# An antibody Fv against a STAS domain protein

A lone tryptophan, set in a helix, stands out in this binding site on a STAS domain-containing protein from Aliamphritea. The rest of the site includes a strand bearing a tyrosine, polar loops and several acidic side chains.

Target sequence: MAPFSCKPEAPDTLLLSGDLIFATAEHARQVTEARLAERTGRVVMDFSEISRVDSSALAFWLSCQRLAERNSLSLEAYNFPDEMVQMAELVGLSSSRIWK

Starting Fv: VH: EVQLQQSGPELVKPGASVKISCKASGYIFTFYNMNWMKQSPEKSLEWIGEIVPILESTTDNQKFKAKATLTVDKSSSTAYMQLKSLTSEDSAVYYCARWPFKYWGQGTSVTVSS VL: DIVLTQSPASLAVSLGQRATISCRASESFNEERTGKKQWYQQKPGQPPKVLIYAISNLASGVPARFSGSGSGTDFSLNIHPVEEDDIAMYFCQQRLSRISTFGGGTKLEIK

A model of the two together, with the target as the first chain:
């Protein structure tokens, strides 16, 4: 199990790494929401170093989106893992909510 | 479905520059990072750098920082790599690849002749 | 700078036997710094093809006789049973903090 990490990178990016699975999801949410709470304007969440995902990853992303809406952040995702894209498509979230 | 189409082979003289293109299709270009690799004739594979299309920011292998410049044209979904001050050591096959490296271009052969 | 040390440089294996290729990443201090690790196969005249991503996940369309394992800085590719179609070059690769690094490659031959 690879531990989850959310590292800020200048100027607007949060680089995510490790696993986004059931065992790591609550920690990932807490760490990432703390990072988002520090921000204004545009935030890019880069998933390129995320390893394993399950359905918890979608719940994680949706929680981040809800926080961003509450705080008026412009939240965007990069490099969404293929498995998350596939899961999002299966539940009907593929175009409007995941990529924006 | 996802395709990366690279520009054709280049035969160039030492000291010249070359600009290799990589046209992406089958996905939204700005949602994924584009990478470039060098493969020498003895088959070693080296990462040159990465560009984030929407930010146009790059992360470069220090070895290639003075050699290669990565750019994109978002309107044409095309990534470019310019190699400058070419020497015989730059003769290689160059690939673009979208991260994760499931999707690769077909490769562009660059030959620097003296 | 991260270095991937891949071994062996060449490997000759009988049909039906097991081939194992090893890779070690330098300078991994803890689990937070563990990079995403992949394996690729490359046949002459073709770009590399991903076999394994994130240490042990089999890529789509890759036969189950390929497997990956590892922890920390060490990871390996197993091929069992080896088939004639497996004659190729193999590369390990890591991505960590936006830096990608490839191993030196392993040439697999059938003996």
């Amino acid at each position: 199990m690879a531990p989850f990490s959310c590292k800020p990178e200048a100027p607007d990016t949060l680089l995510l790494s490790g696993d986004l699975i059931f065992a790591t999801a609550e920690h990932a949410r807490q760490v990432t929401e703390a990072r988002l709470a520090e921000r204004t304007g545009r935030v890019v969440m880069d998933f390129s170093e995320i390893s394993r995902v399950d359905s918890s990853a979608l719940a994680f992303w949706l929680s981040c989106q809800r926080l961003a809406e509450r705080n008026s952040l412009s939240l965007e995702a990069y490099n969404f893992p293929d498995e998350m894209v596939q899961m999002a498509e299966l539940v009907g979230l593929s175009s409007s909510r995941i990529w924006k | 479905e996802v395709q990366l189409q690279q520009s054709g082979p280049e035969l160039v003289k030492p000291g010249a520059s070359v600009k290799i293109s990589c046209k992406a299709s089958g996905y939204i270009f700005t949602f994924y990072n584009m990478n470039w690799m060098k493969q020498s004739p003895e088959k070693s594979l080296e990462w040159i750098g990465e560009i984030v299309p929407i930010l146009e920011s790059t992360t470069d292998n220090q070895k290639f920082k003075a050699k290669a410049t990565l750019t994109v044209d978002k309107s044409s979904s095309t990534a470019y790599m310019q190699l400058k001050s070419l020497t015989s050591e730059d003769s290689a096959v160059y690939y673009c690849a979208r991260w994760p490296f499931k999707y690769w271009g077909q490769g562009t052969s660059v030959t620097v002749s003296s | 700078d991260i270095v991937l040390t891949q071994s062996p440089a060449s490997l000759a294996v009988s049909l039906g036997q097991r081939a194992t290729i090893s890779c070690r990443a330098s300078e991994s201090f803890n689990e937070e710094r563990t990079g995403k690790k992949q394996w690729y196969q490359q046949k002459p005249g073709q770009p590399p093809k991903v076999l394994i991503y994130a240490i042990s996940n089999l890529a789509s369309g890759v036969p189950a006789r390929f497997s990956g394992s590892g922890s920390g800085t060490d990871f390996s590719l197993n091929i069992h049973p080896v088939e004639e179609d497996d004659i190729a070059m193999y590369f390990c690769q890591q991505r960590l903090s936006r830096i990608s690094t490839f191993g030196g490659g392993t040439k697999l031959e059938i003996k």

Structures and outcomes alike are computed, so each verdict is a prediction rather than an assay result. Numbering is sequential along each chain and follows no antibody scheme. Binder residues are marked VH or VL, and each step mutates the template, meaning the best design so far.

At the start, CDR-H1 and CDR-H2 gather around target Tyr78, Asn79 and Phe80. CDR-H3 reaches target Ser48 and Asp82, while arginines in CDR-L3 pair with target Glu9, Asp46 and Glu49.

## CDR-H1 and the acidic patches

What does VH Tyr32Lys do in CDR-H1? It is predicted to impair binding severely. Lysine keeps the hydrogen bond to the backbone of target Phe80 but loses the ring's packing against target Asn79. The salt bridge from VH Arg98 to target Asp82 also disappears, suggesting that the tyrosine helps hold neighbouring contacts in place.

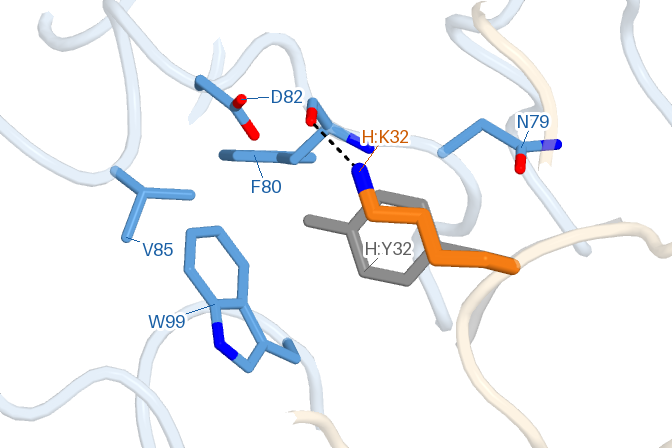
VH Tyr32Lys, with the old side chain gray, the new one orange, and target residues including Asn79, Phe80 and Asp82 blue. Each close-up shows one of several predicted models, with close polar atoms joined by dashes; the text counts only contacts that most of the models share.

How do VH Phe31Leu in CDR-H1 and VH Pro53Val in CDR-H2 fare together? Predicted binding is essentially unchanged, and the template stays. Leucine gives up the contact with target Trp99 but retains the main-chain hydrogen bond to target Asn79, which needs no particular side chain. Neither residue at VH 53 makes a lasting target contact.

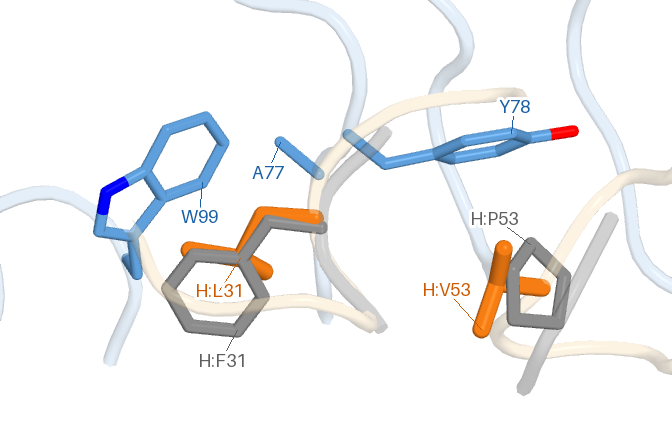
VH Phe31Leu and Pro53Val with target Ala77, Tyr78 and Trp99.

What follows from VH Arg98Tyr in CDR-H3, VL Ala54Gly in CDR-L2 and VL Arg98Tyr in CDR-L3? The set is predicted to impair binding greatly. VH 98 loses its salt bridge to target Asp82, and VL Gly54 only grazes target Ser51, where alanine packed. VL Tyr98 lies against target Glu9 and Leu15 but cannot replace the salt bridges to target Glu9 and Asp46. Lost charge pairing is a likely cause, though no mutation is isolated.

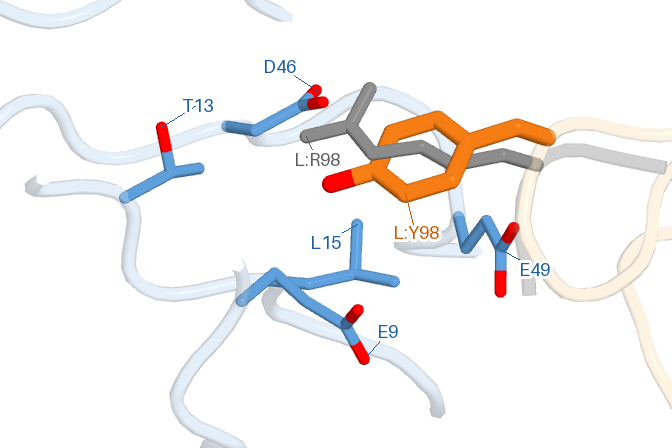
VL Arg98Tyr with target Glu9, Leu15, Asp46 and Glu49.

What if VH Tyr32Lys comes with its neighbour VH Asn33Gly and with VL Leu96Met in CDR-L3? This is predicted to impair binding sharply. In the template, VH Asn33 hydrogen-bonds to target Asn79, while VL Leu96 scarcely reaches target Glu49. The mutant cannot be placed reliably on the target, so its contacts are unknown.

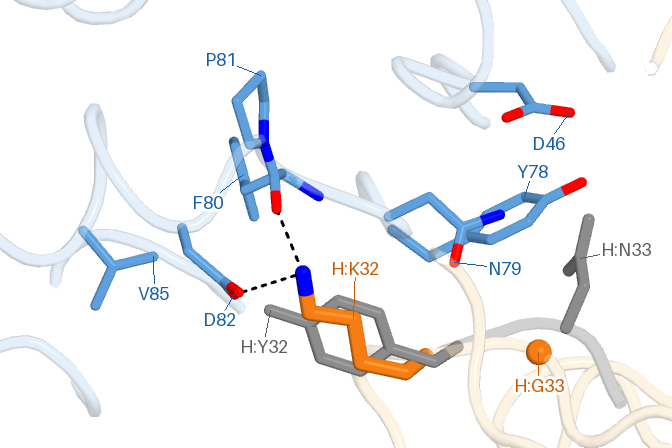
VH Tyr32Lys and Asn33Gly with target Tyr78, Asn79 and Phe80.

## The central loops and the CDR-L1 edge

What happens when VH Phe31Leu joins VH Trp99Tyr and VH Lys102Arg, both in CDR-H3? The combination is predicted to improve binding and becomes the template. The smaller tyrosine preserves tryptophan's packing on target Ser48 and the hydrogen bond to its backbone. VH Leu31 keeps its main-chain bond to target Asn79, and VH Arg102, like the lysine, only brushes target Asp82. Elsewhere, VH Ile54 gains contact with target Glu76, and VL Arg33 no longer sits near the like charge of target Lys7, although CDR-L3 loses contacts with target Glu49. Reduced repulsion may help, but no single mutation can take the credit.

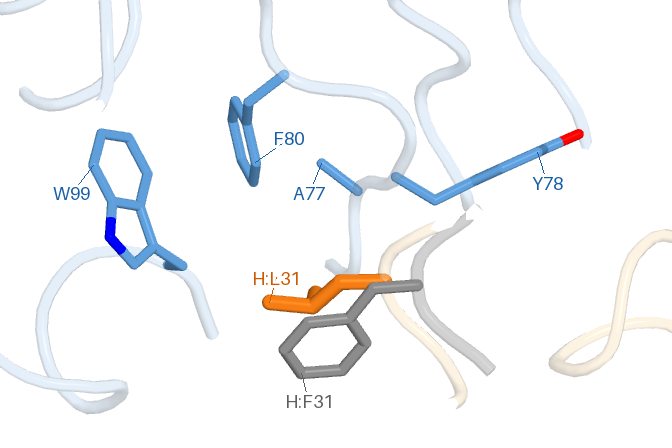
VH Phe31Leu with target Tyr78, Phe80 and Trp99.

How does this template respond to VH Thr30Ile and VH Leu31Asn in CDR-H1, plus VL Glu32Val in CDR-L1? The step is predicted to impair binding heavily. VH Ile30 gains a backbone hydrogen bond to target Tyr78, and VH Asn31 rests against target Trp99. However, VL 32 loses its faint contact with target Ala2 and Pro3, while VH Asn33 and VH Ile54 stop packing against target Tyr78 and Glu76, respectively. New local contacts can accompany a poorer interface overall.

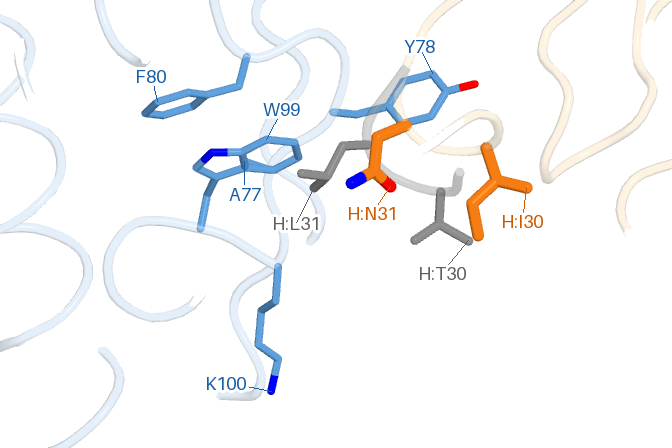
VH Leu31Asn and Thr30Ile with target Tyr78, Phe80 and Trp99.

What about VH Tyr32Ala alone? It is predicted to impair binding by a wide margin. Tyrosine packs against target Asn79 and Phe80 and hydrogen-bonds to the latter's backbone, whereas alanine hardly reaches the target. New packing by VH Asn33 and VH Arg102 apparently cannot make up for the missing ring and hydroxyl.

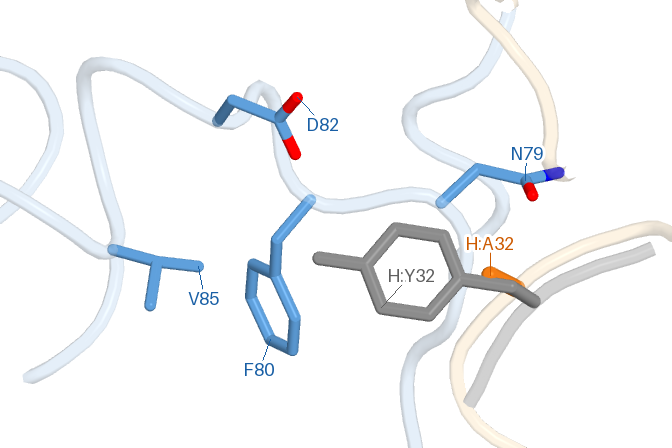
VH Tyr32Ala with target Asn79, Phe80, Asp82 and Val85.

What is the effect of VL Glu32Ile by itself? This mutation is predicted to impair binding strongly. Glutamate only skims target Ala2 and Pro3, and isoleucine makes no persistent contact, so direct contacts do not explain the size of the loss. VH Asn33 and VH Ile54 lose the same packing as in the step containing VL Glu32Val, hinting at an indirect effect on how the Fv sits.

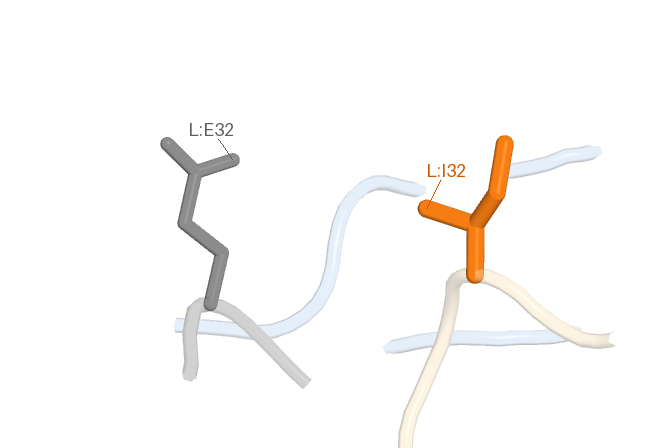
VL Glu32Ile, with the old binder laid onto the new pose and no target residue close enough to draw.

Where do VH Tyr32Asp and the framework mutation VL Tyr53His lead? Together they are predicted to impair binding severely. They remove the tyrosine at target Asn79 and Phe80 and the one that packs and hydrogen-bonds with target Glu83. No trustworthy pose emerges, so repulsion between the new aspartate and nearby target Asp82 is only a possibility.

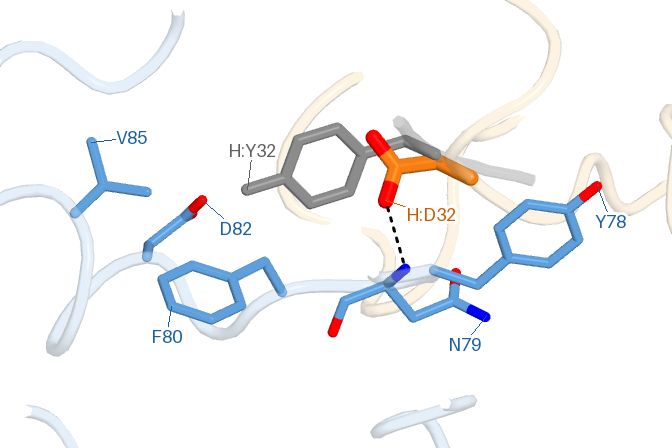
VH Tyr32Asp with target Asn79, Phe80 and Asp82.

What comes of VH Ile28Arg and VH Tyr32Phe in CDR-H1, combined with VL Glu32Gln? The trio is predicted to impair binding greatly. VH 28 trades packing on target Ser96 for target Lys100, and VL Gln32 has no stable contact. Phenylalanine still meets target Asn79 but loses target Phe80, having no hydroxyl to offer its backbone. That loss may matter, though the other mutations could also be responsible.

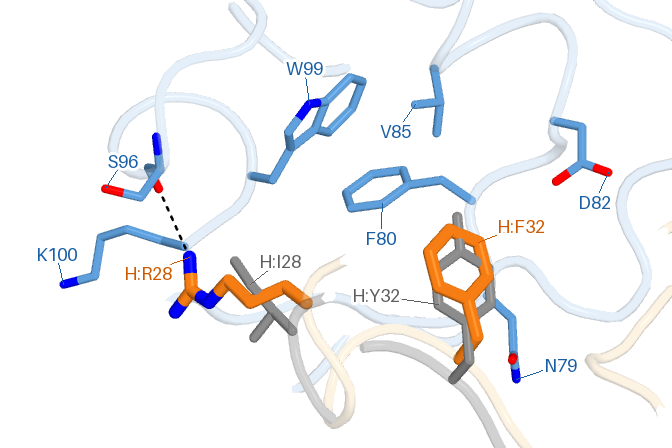
VH Tyr32Phe and Ile28Arg with target Asn79, Phe80, Ser96 and Lys100.

## The VH loops along the target's Tyr78 strand

What does VH Ile54Leu do in CDR-H2? It is predicted to improve binding and is carried forward. Isoleucine packs against target Glu76 and Tyr78 and makes a backbone hydrogen bond to target Arg42, while leucine keeps only the Glu76 contact. The contacts do not explain the gain, but moving the side-chain branch away from the backbone may ease the loop's fit.

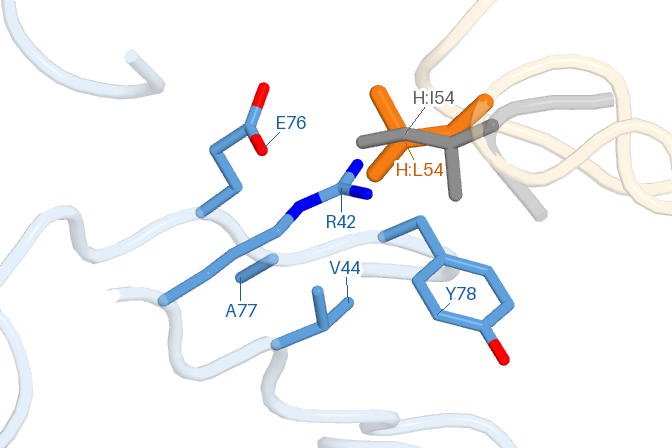
VH Ile54Leu with target Arg42, Glu76 and Tyr78.

How about VH Pro53Val in CDR-H2 with VH Pro100Ser in CDR-H3? The pair is predicted to improve binding, and both enter the template. Neither position holds a target contact before or after. VL Arg95 gains a hydrogen bond to target Ser48, while VH Asn33 loses one to target Asn79. Replacing rigid prolines may let the loops settle differently, although the share of each mutation is unknown.

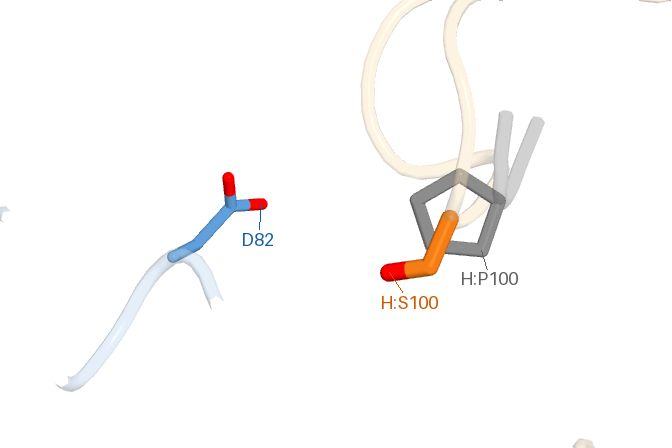
VH Pro100Ser with target Asp82.

What happens with VH Leu31Arg in CDR-H1? It is predicted to impair binding. Arginine forms a salt bridge with target Glu76 and replaces leucine's packing on target Trp99 with a hydrogen bond to that residue's backbone. The pose shifts, separating VH Leu54 from target Glu76 and VH Ile28 from target Ser96. The new charge pair seems to cost more than it brings.

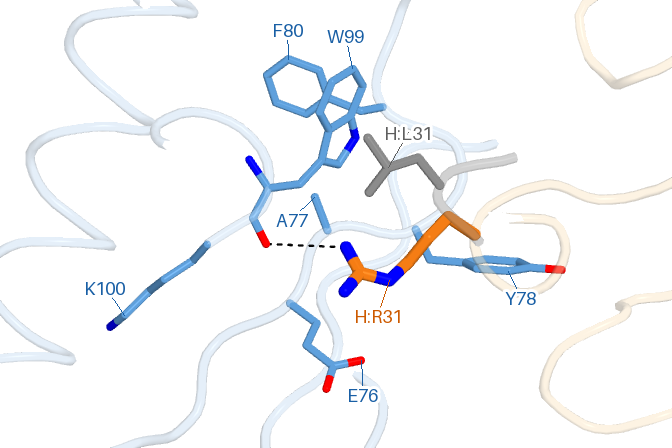
VH Leu31Arg with target Glu76, Tyr78 and Trp99.

How do VH Ile28Val and VH Thr30Val in CDR-H1 fare with VH Tyr99Met in CDR-H3? They are predicted to impair binding sharply. The shorter VH Val28 loses target Ser96, while VH 30 stays at the fringe of target Tyr78. Methionine still packs against target Ser48 and Asn79 but lacks tyrosine's hydrogen bond to the Ser48 backbone. The pose also moves, so the cause may be shared.

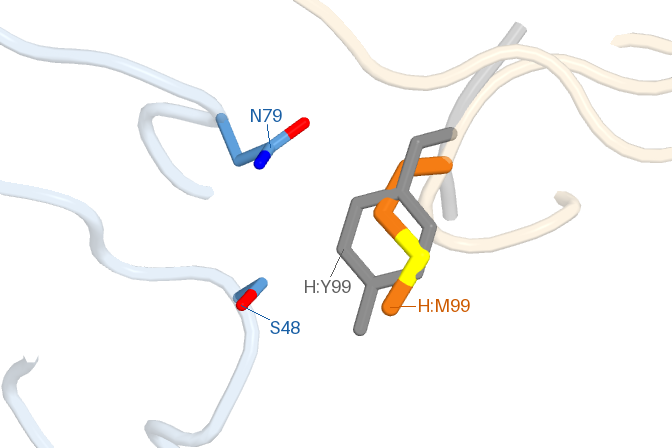
VH Tyr99Met with target Ser48 and Asn79.

What results from VH Tyr32Ser in CDR-H1 and VH Val52Ala in CDR-H2? This step is predicted to impair binding heavily. Serine loses tyrosine's hold on target Asn79 and Phe80, and alanine barely reaches target Tyr78, where valine packed. The Fv shifts on the target. Serine's hydroxyl probably sits on too short a side chain to stand in for tyrosine's.

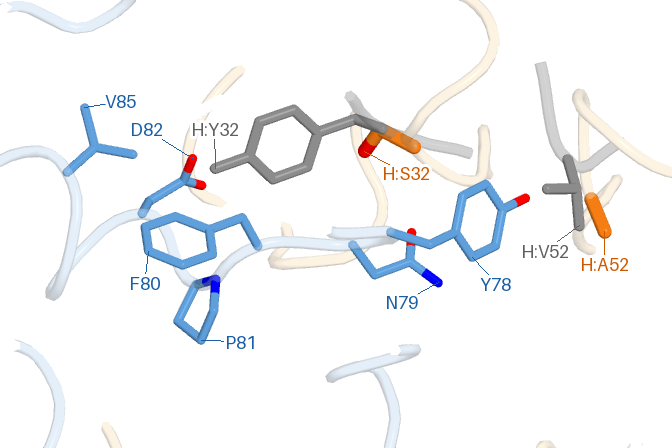
VH Tyr32Ser and Val52Ala with target Tyr78, Asn79 and Phe80.

## VL and the target's acidic side chains

What if VH Ile28Asn accompanies VL Tyr53Arg in the framework and VL Arg98Tyr in CDR-L3? The combination is predicted to impair binding severely. VH Asn28 loses target Ser96, and VL Arg53 exchanges the hydrogen bond to target Glu83 for packing there and a salt bridge to target Asp82. In the shifted pose, VL Tyr98 rests on target Glu49, and the bridges to target Glu9 and Asp46 are gone. Their loss is again a plausible but unisolated cause.

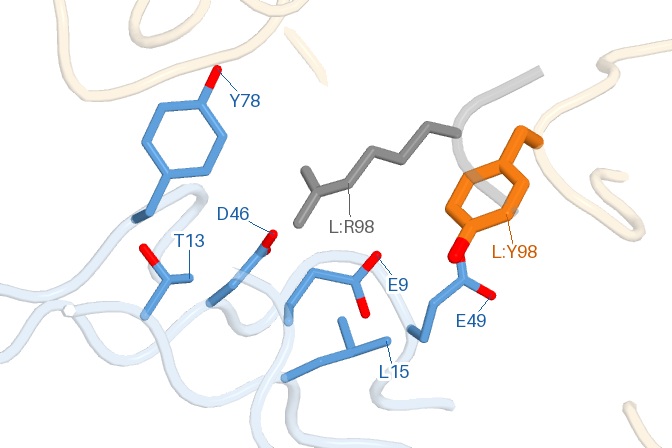
VL Arg98Tyr with target Glu9, Asp46 and Glu49.

What does VL Tyr53Phe do alone? It is predicted to leave binding about the same, so the template keeps tyrosine. Phenylalanine loses the hydrogen bond to target Glu83 and only grazes that residue. The bond therefore seems to contribute little, perhaps because water can satisfy the glutamate equally well.

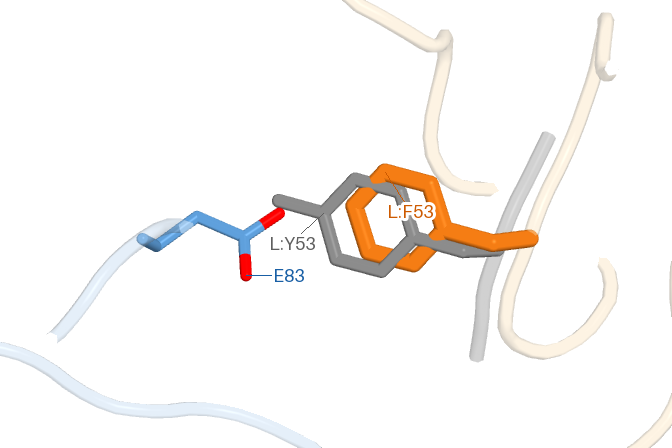
VL Tyr53Phe with target Glu83.

## The whole interface

The best design carries VH Phe31Leu, Pro53Val, Ile54Leu, Trp99Tyr, Pro100Ser and Lys102Arg, with VL unchanged. Together these mutations are predicted to improve binding greatly over the start, and the interface is modelled with confidence.

Final Fv: VH: EVQLQQSGPELVKPGASVKISCKASGYIFTLYNMNWMKQSPEKSLEWIGEIVVLLESTTDNQKFKAKATLTVDKSSSTAYMQLKSLTSEDSAVYYCARYSFRYWGQGTSVTVSS VL: DIVLTQSPASLAVSLGQRATISCRASESFNEERTGKKQWYQQKPGQPPKVLIYAISNLASGVPARFSGSGSGTDFSLNIHPVEEDDIAMYFCQQRLSRISTFGGGTKLEIK

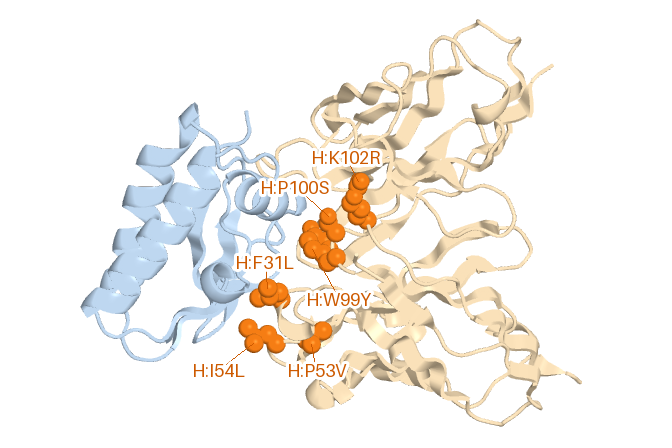
The final complex, with the target pale blue, the binder pale orange and side chains that differ from the start as orange spheres.

The predictions favor tyrosine at VH 32, where it packs against target Asn79 and Phe80 and bonds to the backbone. Around it, they favor leucine at VH 31 and VH 54 and retain VH Ile28, Asn33 and Val52. VH Tyr99 supplies packing and a hydrogen bond at target Ser48, and replacing the prolines at VH 53 and VH 100 is favored as a pair. Arginines at VH 98 and VL 98 appear to suit target Asp82, Glu9 and Asp46, although that evidence comes from combined mutations. VL 32 fares best as glutamate despite its faint contacts, while VL 53 accepts tyrosine or phenylalanine.

The predictions argue against replacing VH Tyr32, making VL 32 hydrophobic, removing the arginines that pair with those acids, or adding a salt bridge that displaces established packing.